The starting design is a 70-residue minibinder that sits against a Tr-type G domain-containing protein from Planctomycetota.

Target sequence: MTPMQKEEKHSINSPILHCNWKECEINIIDTPGYADFIRDTIPALVASETVLIVISAMNGIRVNTRKHWDLACQKGLGKIIVVTKVDGENINFHALLESIRNTFGNTCVPLNLPVGTGHDFRDVVNLLALPSPLQDGVAGDAHARHDALIETIVSADDALMEQYLGGKELDSAALQSCFVRAVAGGSVIPVLCCSNKRVDHRNY

Starting binder: ESTKINIINDDSNLLVSIRMRDSEEDEEVSDEEIEEFLEKLKEKFGDKLSEEILNVIRVVLRFMYRLRRR

In silico complex, binder last:
Amino acid sequence: MTPMQKEEKHSINSPILHCNWKECEINIIDTPGYADFIRDTIPALVASETVLIVISAMNGIRVNTRKHWDLACQKGLGKIIVVTKVDGENINFHALLESIRNTFGNTCVPLNLPVGTGHDFRDVVNLLALPSPLQDGVAGDAHARHDALIETIVSADDALMEQYLGGKELDSAALQSCFVRAVAGGSVIPVLCCSNKRVDHRNY
Amino acid sequence: ESTKINIINDDSNLLVSIRMRDSEEDEEVSDEEIEEFLEKLKEKFGDKLSEEILNVIRVVLRFMYRLRRR
Repeated sequence: MTPMQKEEKHSINSPILHCNWKECEINIIDTPGYADFIRDTIPALVASETVLIVISAMNGIRVNTRKHWDLACQKGLGKIIVVTKVDGENINFHALLESIRNTFGNTCVPLNLPVGTGHDFRDVVNLLALPSPLQDGVAGDAHARHDALIETIVSADDALMEQYLGGKELDSAALQSCFVRAVAGGSVIPVLCCSNKRVDHRNY
Repeated sequence: ESTKINIINDDSNLLVSIRMRDSEEDEEVSDEEIEEFLEKLKEKFGDKLSEEILNVIRVVLRFMYRLRRR
């Protein structure tokens, strides 16, 4: 692993980290405001830029969450939501997911679900590739969520939808390509969950 | 072409921008390699990178590489 290059001077818009790791270019920027970031970093010609909005399961949707969402919509950006701290006390993941969908629309669909929540959190389950059998304690109806997820993805592509309705097995690469286009175009907003308390599970 | 994800968190004044470039080789990136990278980030920027942000970076890297694998 190559050492980090340098810490920038005290410029507000300078990155505190710039590095390349594998095929990724990573920048970490110390910025006082969301609006300055979006104004400075959204090029007029980039079609595949995506904003990932973090929602704490303990705090839910906040004023700045809505501001970040509104600006991303104004700029025509793809959006992903990550729900963190699903191991927090007194959280209700189903209620939060409903709140997200009521606030931001039914195109917000989960890609995984927690197994156990709060103190009982121990795993997540991938809704694109459901394990058989399902673990006890999955938050919600994983099979219904899987079906809804697939239907939402294929709704972005008439040919793939026809295959789905005809009962044909969907090509995995075609489904993935459709999913990526749908996210970039805004017709699918993936919702992912994760925990700050990592137990030694091999689930993600 | 490339995919760029910009991570925005209400709890910090940090922006994390991750851009994955197209690759002619579909190299696997193991969970162990991701963890090694995250450990080095935490070592270098400890207090500035909360555990929450590190976990989001982890999810993003796993998500991007899983999409690439096909």

All structures here are computed, and each effect comes from comparing modelled interfaces rather than from measurement.

The binder's first strand pairs with the backbone of target T50, L52 and V54, and its second with target E25, N27 and I29. Its first helix covers target I16, L17 and W21, while its second reaches target T84, F179 and L192. Each candidate carries edits to the reference, meaning the best binder so far, and is compared with it.

Problem. In the second helix, binder E52 hydrogen-bonds to target T84 and forms a salt bridge with target K85, while binder R62 grazes target Y204. How would you characterise the effect of E52→D with R62→M on binding?

Solution. Unfavourable: predicted binding suffers, and the reference stands. D52 keeps the salt bridge but trades target T84 for N196, and M62 meets target H201. Shorter reach or lost charge could be responsible, but neither edit is tested alone.

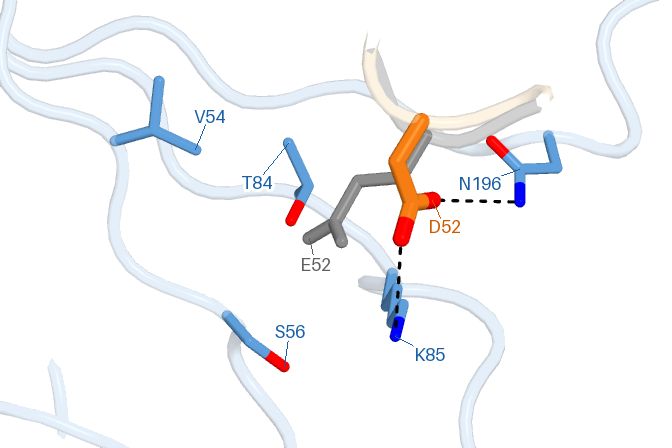
E52→D, with the old side chain gray, the new one orange, and target residues including T84, K85 and N196 blue. The close-ups each come from a single predicted structure, whose polar contacts are dashed; the discussion ignores those that don't recur across predictions.

Problem. Binder I8, in the first strand, touches target Y34, V51 and H68, and binder L15, in the second, touches target F37. If the reference acquires I8→K and L15→E, which direction does binding move?

Solution. Sharply downward, the prediction says, so both edits are dropped. The binder cannot be placed reliably, leaving its new contacts unknown. Burying charges among largely hydrophobic neighbours is probably costly, because charged groups must give up their surrounding water.

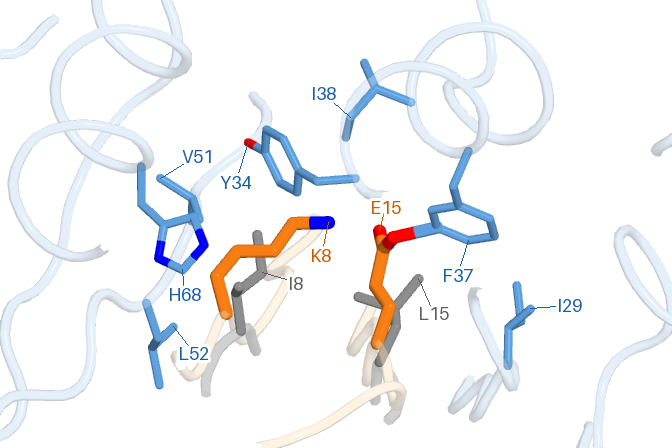
I8→K and L15→E with target Y34, F37, V51 and H68.

Problem. Binder I5, in the first strand, rests against target L52. Binder N55, in the second helix, hydrogen-bonds to target N196 and the S195 backbone. What happens to binding with I5→M and N55→E?

Solution. It is expected to go down, and the reference stays. M5 reaches target I80 as well as L52, while E55 lies against target C194, S195 and Y204 without the former hydrogen bonds. Their loss may outweigh the added contact, though methionine could also contribute.

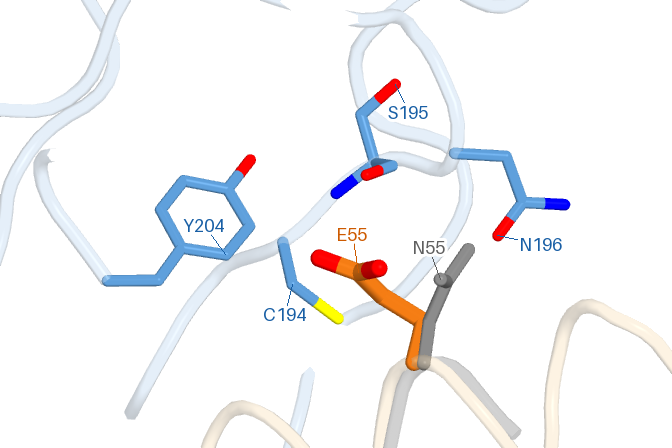
N55→E with target C194, S195, N196 and Y204.

Problem. In the first helix, binder F37 nestles against target C19, W21 and I26, while binder K44 has no lasting partner. Could F37→Y with K44→V weaken the interaction?

Solution. Yes, the pair weakens the modelled interaction and is set aside. Y37 exchanges target C19 for M4, V44 brushes target K6, and binder Y65 loses target E23 and C24. The added hydroxyl may suit this hydrophobic patch poorly, although the valine's effect cannot be separated.

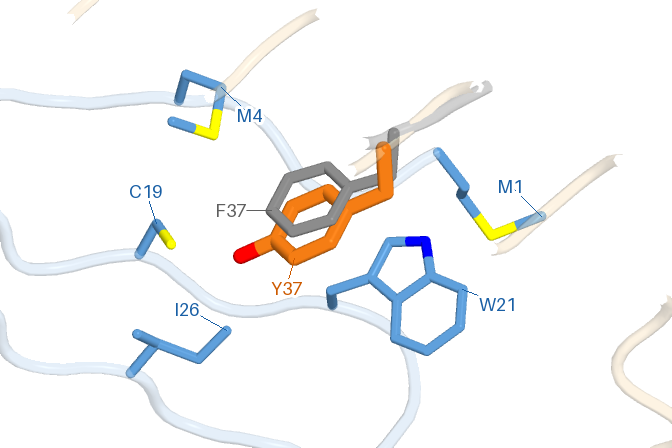
F37→Y with target M4, C19, W21 and I26.

Problem. Binder I8 contacts target Y34, V51 and H68 from the first strand. Could I8→Y give a tighter hold?

Solution. No, a looser hold is predicted, so isoleucine stays. Tyrosine keeps the same neighbours and backbone pairing, so the contacts do not explain the decline. A compact, branched side chain may simply fit better than a large ring.

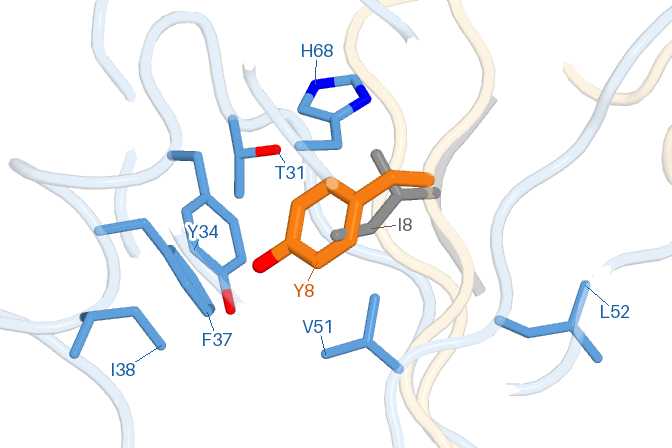
I8→Y with target Y34, V51 and H68.

Problem. Binder loop residue N13 shares a backbone hydrogen bond with target T31, and binder E52 engages target T84 and K85. Is N13→G with E52→D harmful or helpful?

Solution. Neither, apparently: computed binding is similar, and the reference stands. G13 adds backbone bonding to target T31, while D52 keeps target K85 but loses T84. Glycine's flexibility might offset a cost of the shorter acid, or both edits might matter little.

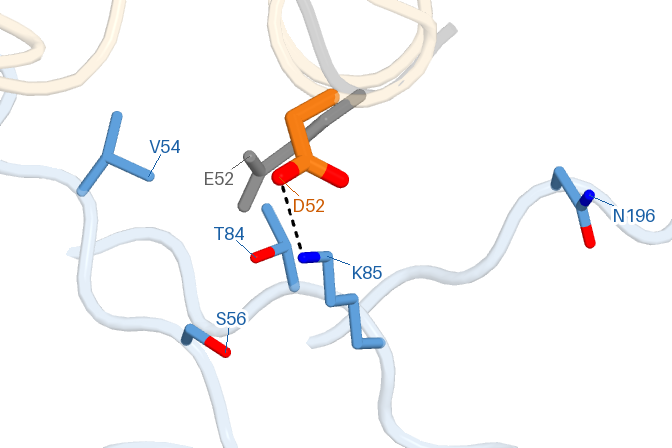
E52→D with target T84, K85 and N196.

Problem. Binder N6, in the first strand, hydrogen-bonds to target E49 and pairs with the backbone of target T50 and L52. How would you characterise the effect of N6→G?

Solution. Unfavourable: modelled binding suffers, and asparagine stays. Glycine preserves the backbone pairing but loses the bond to target E49. Its flexibility probably also makes the strand harder to hold in shape.

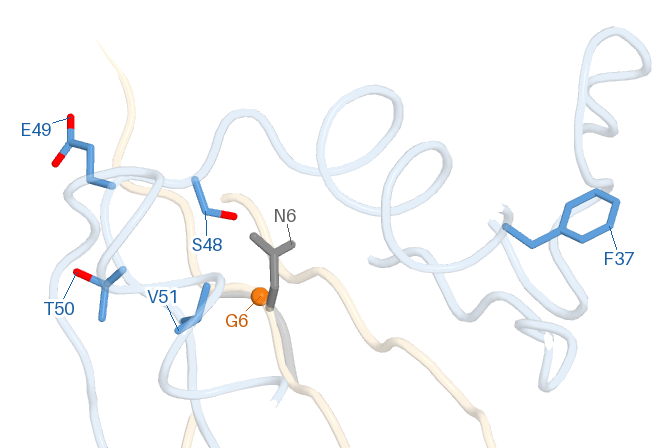
N6→G with target E49, T50 and V51.

Problem. In the second strand, binder L14 touches target I28 and D30, and binder S17 pairs with the backbone of target N27. Supposing the reference acquires L14→V and S17→N, which way does binding move?

Solution. Upward, by prediction, and this candidate becomes the reference. V14 keeps target I28, leaves D30 and hydrogen-bonds through its backbone to target T31, while N17 maintains the pairing. Valine's preference for strands may help, but the credit belongs to the pair.

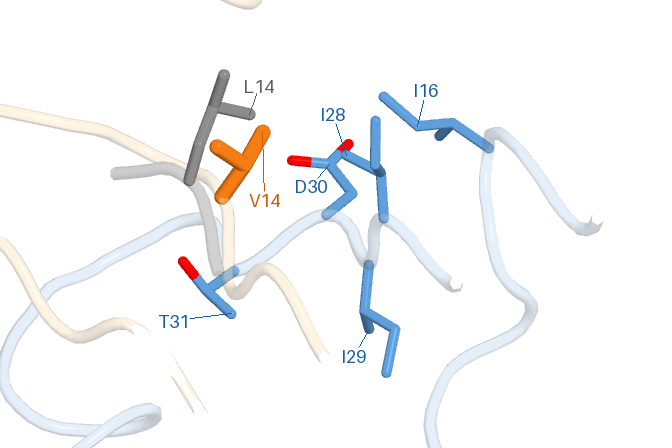
L14→V with target I28, D30 and T31.

Problem. Binder M20 ends the second strand, against target C24. What happens to binding in the M20→I variant?

Solution. It goes down in the prediction, so methionine stays. Isoleucine still touches target C24, and the contacts offer no clear cause. A flexible, unbranched chain may settle more easily here.

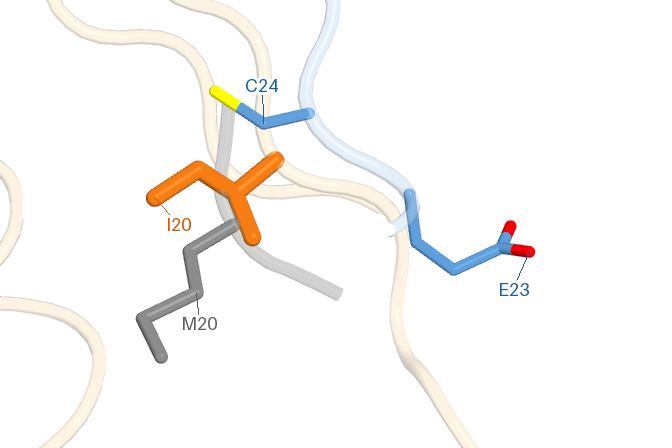
M20→I with target E23 and C24.

Problem. Binder Y65, in the second helix, leans on target C24 and hydrogen-bonds to the backbone of target E23. Could Y65→H weaken the interaction?

Solution. Yes, it is predicted to weaken it, and the edit is dropped. Histidine makes no persistent contact with the target, probably because it is too short to span the gap that tyrosine's ring and hydroxyl bridge.

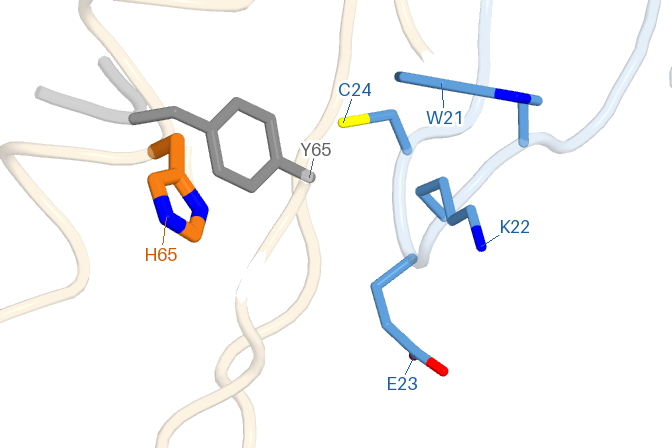
Y65→H with target E23 and C24.

Problem. Binder N17, in the second strand, holds target N27 backbone to backbone. Could N17→L give a tighter hold?

Solution. No, the computed hold is far looser, and asparagine stays. Leucine keeps the pairing and adds side-chain contact with target N27 and I29, so lost contacts do not explain the drop. Since serine and asparagine are both accommodated, this position may prefer a small polar residue.

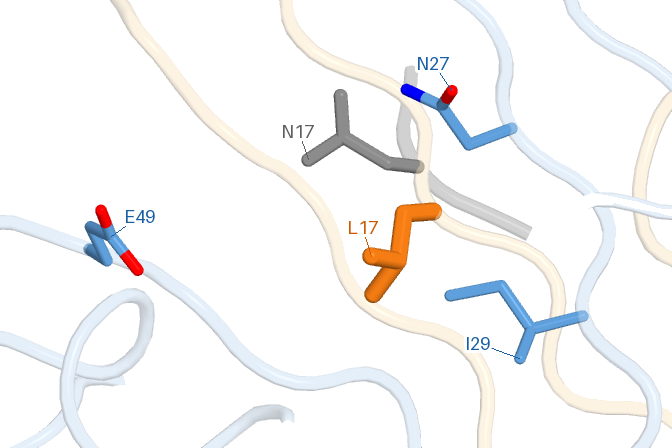
N17→L with target N27, I29 and E49.

Problem. Binder N6 now touches target L45 besides hydrogen-bonding to target E49, and binder loop residue L49 touches target I28. Is N6→Q with L49→I harmful or helpful?

Solution. Harmful to predicted binding, apparently, so neither is kept. The longer Q6 bonds to target S48 and the L45 backbone instead of E49, while I49 still meets target I28. Glycine at position 6 also loses the E49 bond, suggesting that it matters, though L49→I may share the blame.

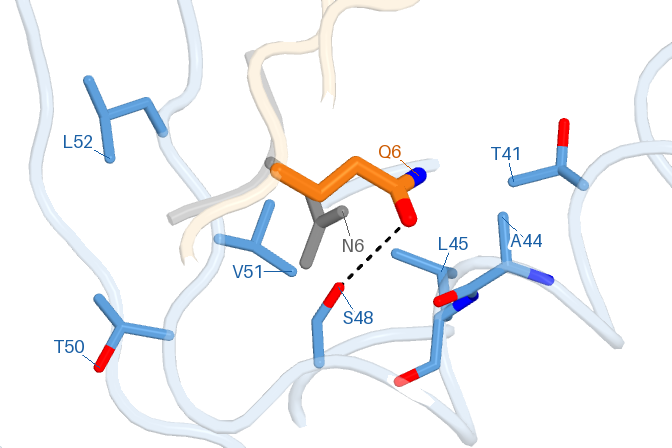
N6→Q with target A44, L45 and S48.

Problem. Binder S2, in the opening loop, has no stable target partner in the reference. How would you characterise the effect of S2→D?

Solution. Favourable: predicted binding improves, making this the reference. D2 has no stable partner either, although binder R21 gains contact with target K22 and E23, and binder V56 with target L52. No direct contact explains the gain, which may be an indirect effect of the added negative charge.

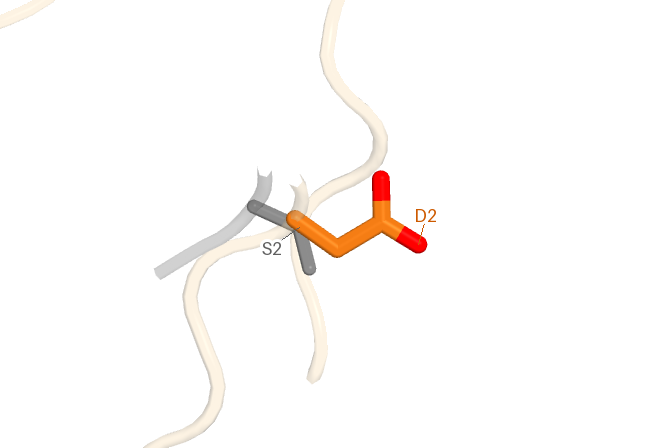
S2→D, with no target residue near enough to draw.

Problem. Binder V60, in the second helix, only skims target L52. If the reference acquires V60→T, which direction does binding move?

Solution. Upward, as modelled, and the edit joins the reference. T60 sits against target L52 while binder V56 loses that contact, and binder R62 gains a hydrogen bond to the backbone of target V199. Threonine is close to valine in size, so a subtle repositioning of the helix is plausible.

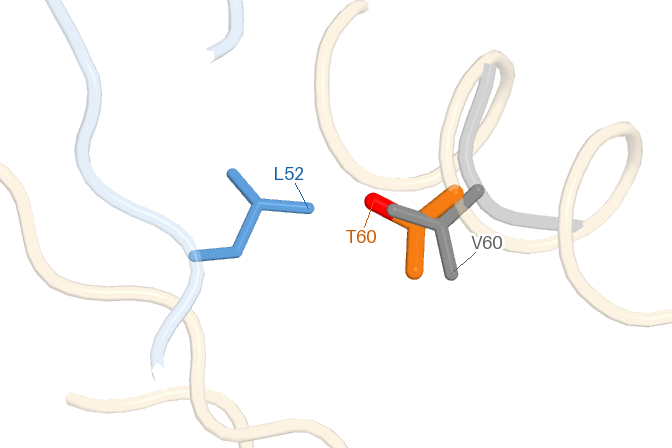
V60→T with target L52.

Problem. Binder loop residue D11 forms a salt bridge with target R62, and the binder's terminal R70 has no regular partner. What happens to binding with D11→E and R70→N?

Solution. It is expected to stay put, and the reference is unchanged. E11 keeps its bridge, adds another to target K85 and hydrogen-bonds to target N59, while N70 just reaches target Q176. Competition from water may leave these extra polar contacts with little net value.

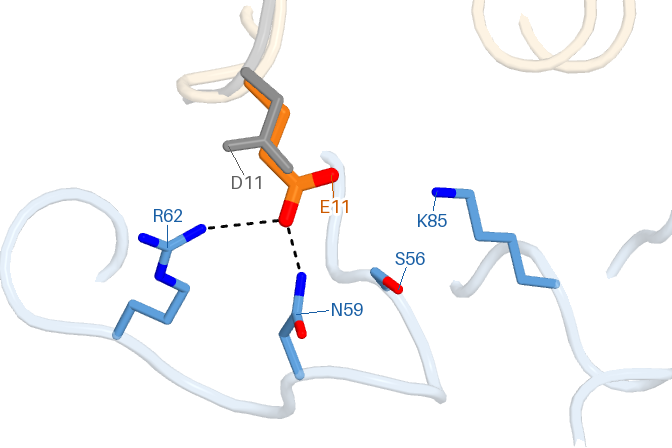
D11→E with target N59, R62 and K85.

Problem. Binder K4, in the first strand, lies along target E49 and pairs with the backbone of target T50. Could K4→N weaken the interaction?

Solution. Unlikely; predicted binding stays similar, and the reference keeps lysine. N4 loses the E49 contact but retains the pairing, suggesting that the backbone does most of the work here.

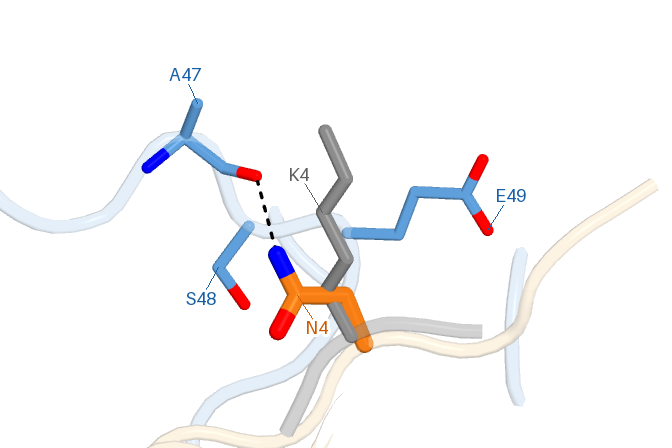
K4→N with target A47, S48 and E49.

Problem. Binder K48, in the first helix, touches target I16. Could K48→Y give a tighter hold?

Solution. No, the modelled hold stays similar, and the edit is not adopted. Tyrosine also touches target I16, and its ring presumably offers little beyond lysine's hydrocarbon stem.

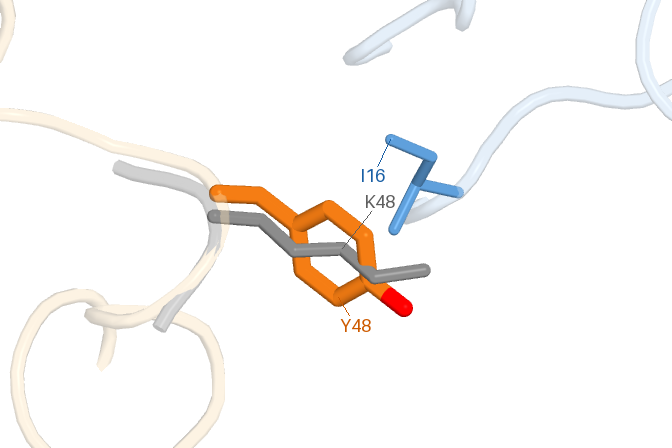
K48→Y with target I16.

The best design overall carries S2→D, L14→V, S17→N and V60→T. Its interface is confidently modelled, and it is predicted to bind far better than the start.

Final binder: EDTKINIINDDSNVLVNIRMRDSEEDEEVSDEEIEEFLEKLKEKFGDKLSEEILNVIRVTLRFMYRLRRR

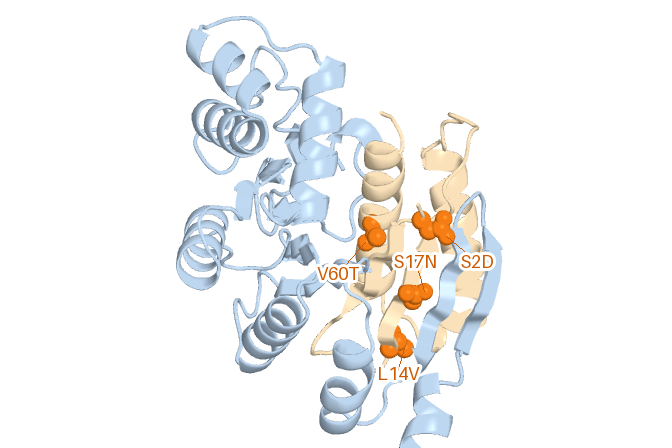
The final complex, with the target pale blue, the binder pale orange and the side chains changed by S2→D, L14→V, S17→N and V60→T as orange spheres.

The predictions favour a binder whose strands pair with target T50 to V54 and E25 to I29. On those strands they prefer asparagine at binder position 6, within reach of target E49, compact hydrophobic isoleucine at 8, valine at 14 together with polar asparagine at 17, and methionine over isoleucine at 20.

On the helices, the favoured design keeps binder F37 against target W21, small T60 against target L52, and Y65 reaching the backbone of target E23. Binder E52 and N55 supply hydrogen bonds, while binder F63, never edited, covers the hydrophobic patch around target F179 and L192. Aspartate is favoured at binder position 2 despite lacking a direct partner, and positions 4, 11, 48 and 70 tolerate the alternatives tried.

The predictions argue against charging binder positions 8 and 15 together, putting leucine at 17, removing the side chain at 6 or shortening it at 65. They also give no reason to pursue extra contacts for their own sake, since these can accompany unchanged or much weaker predicted binding.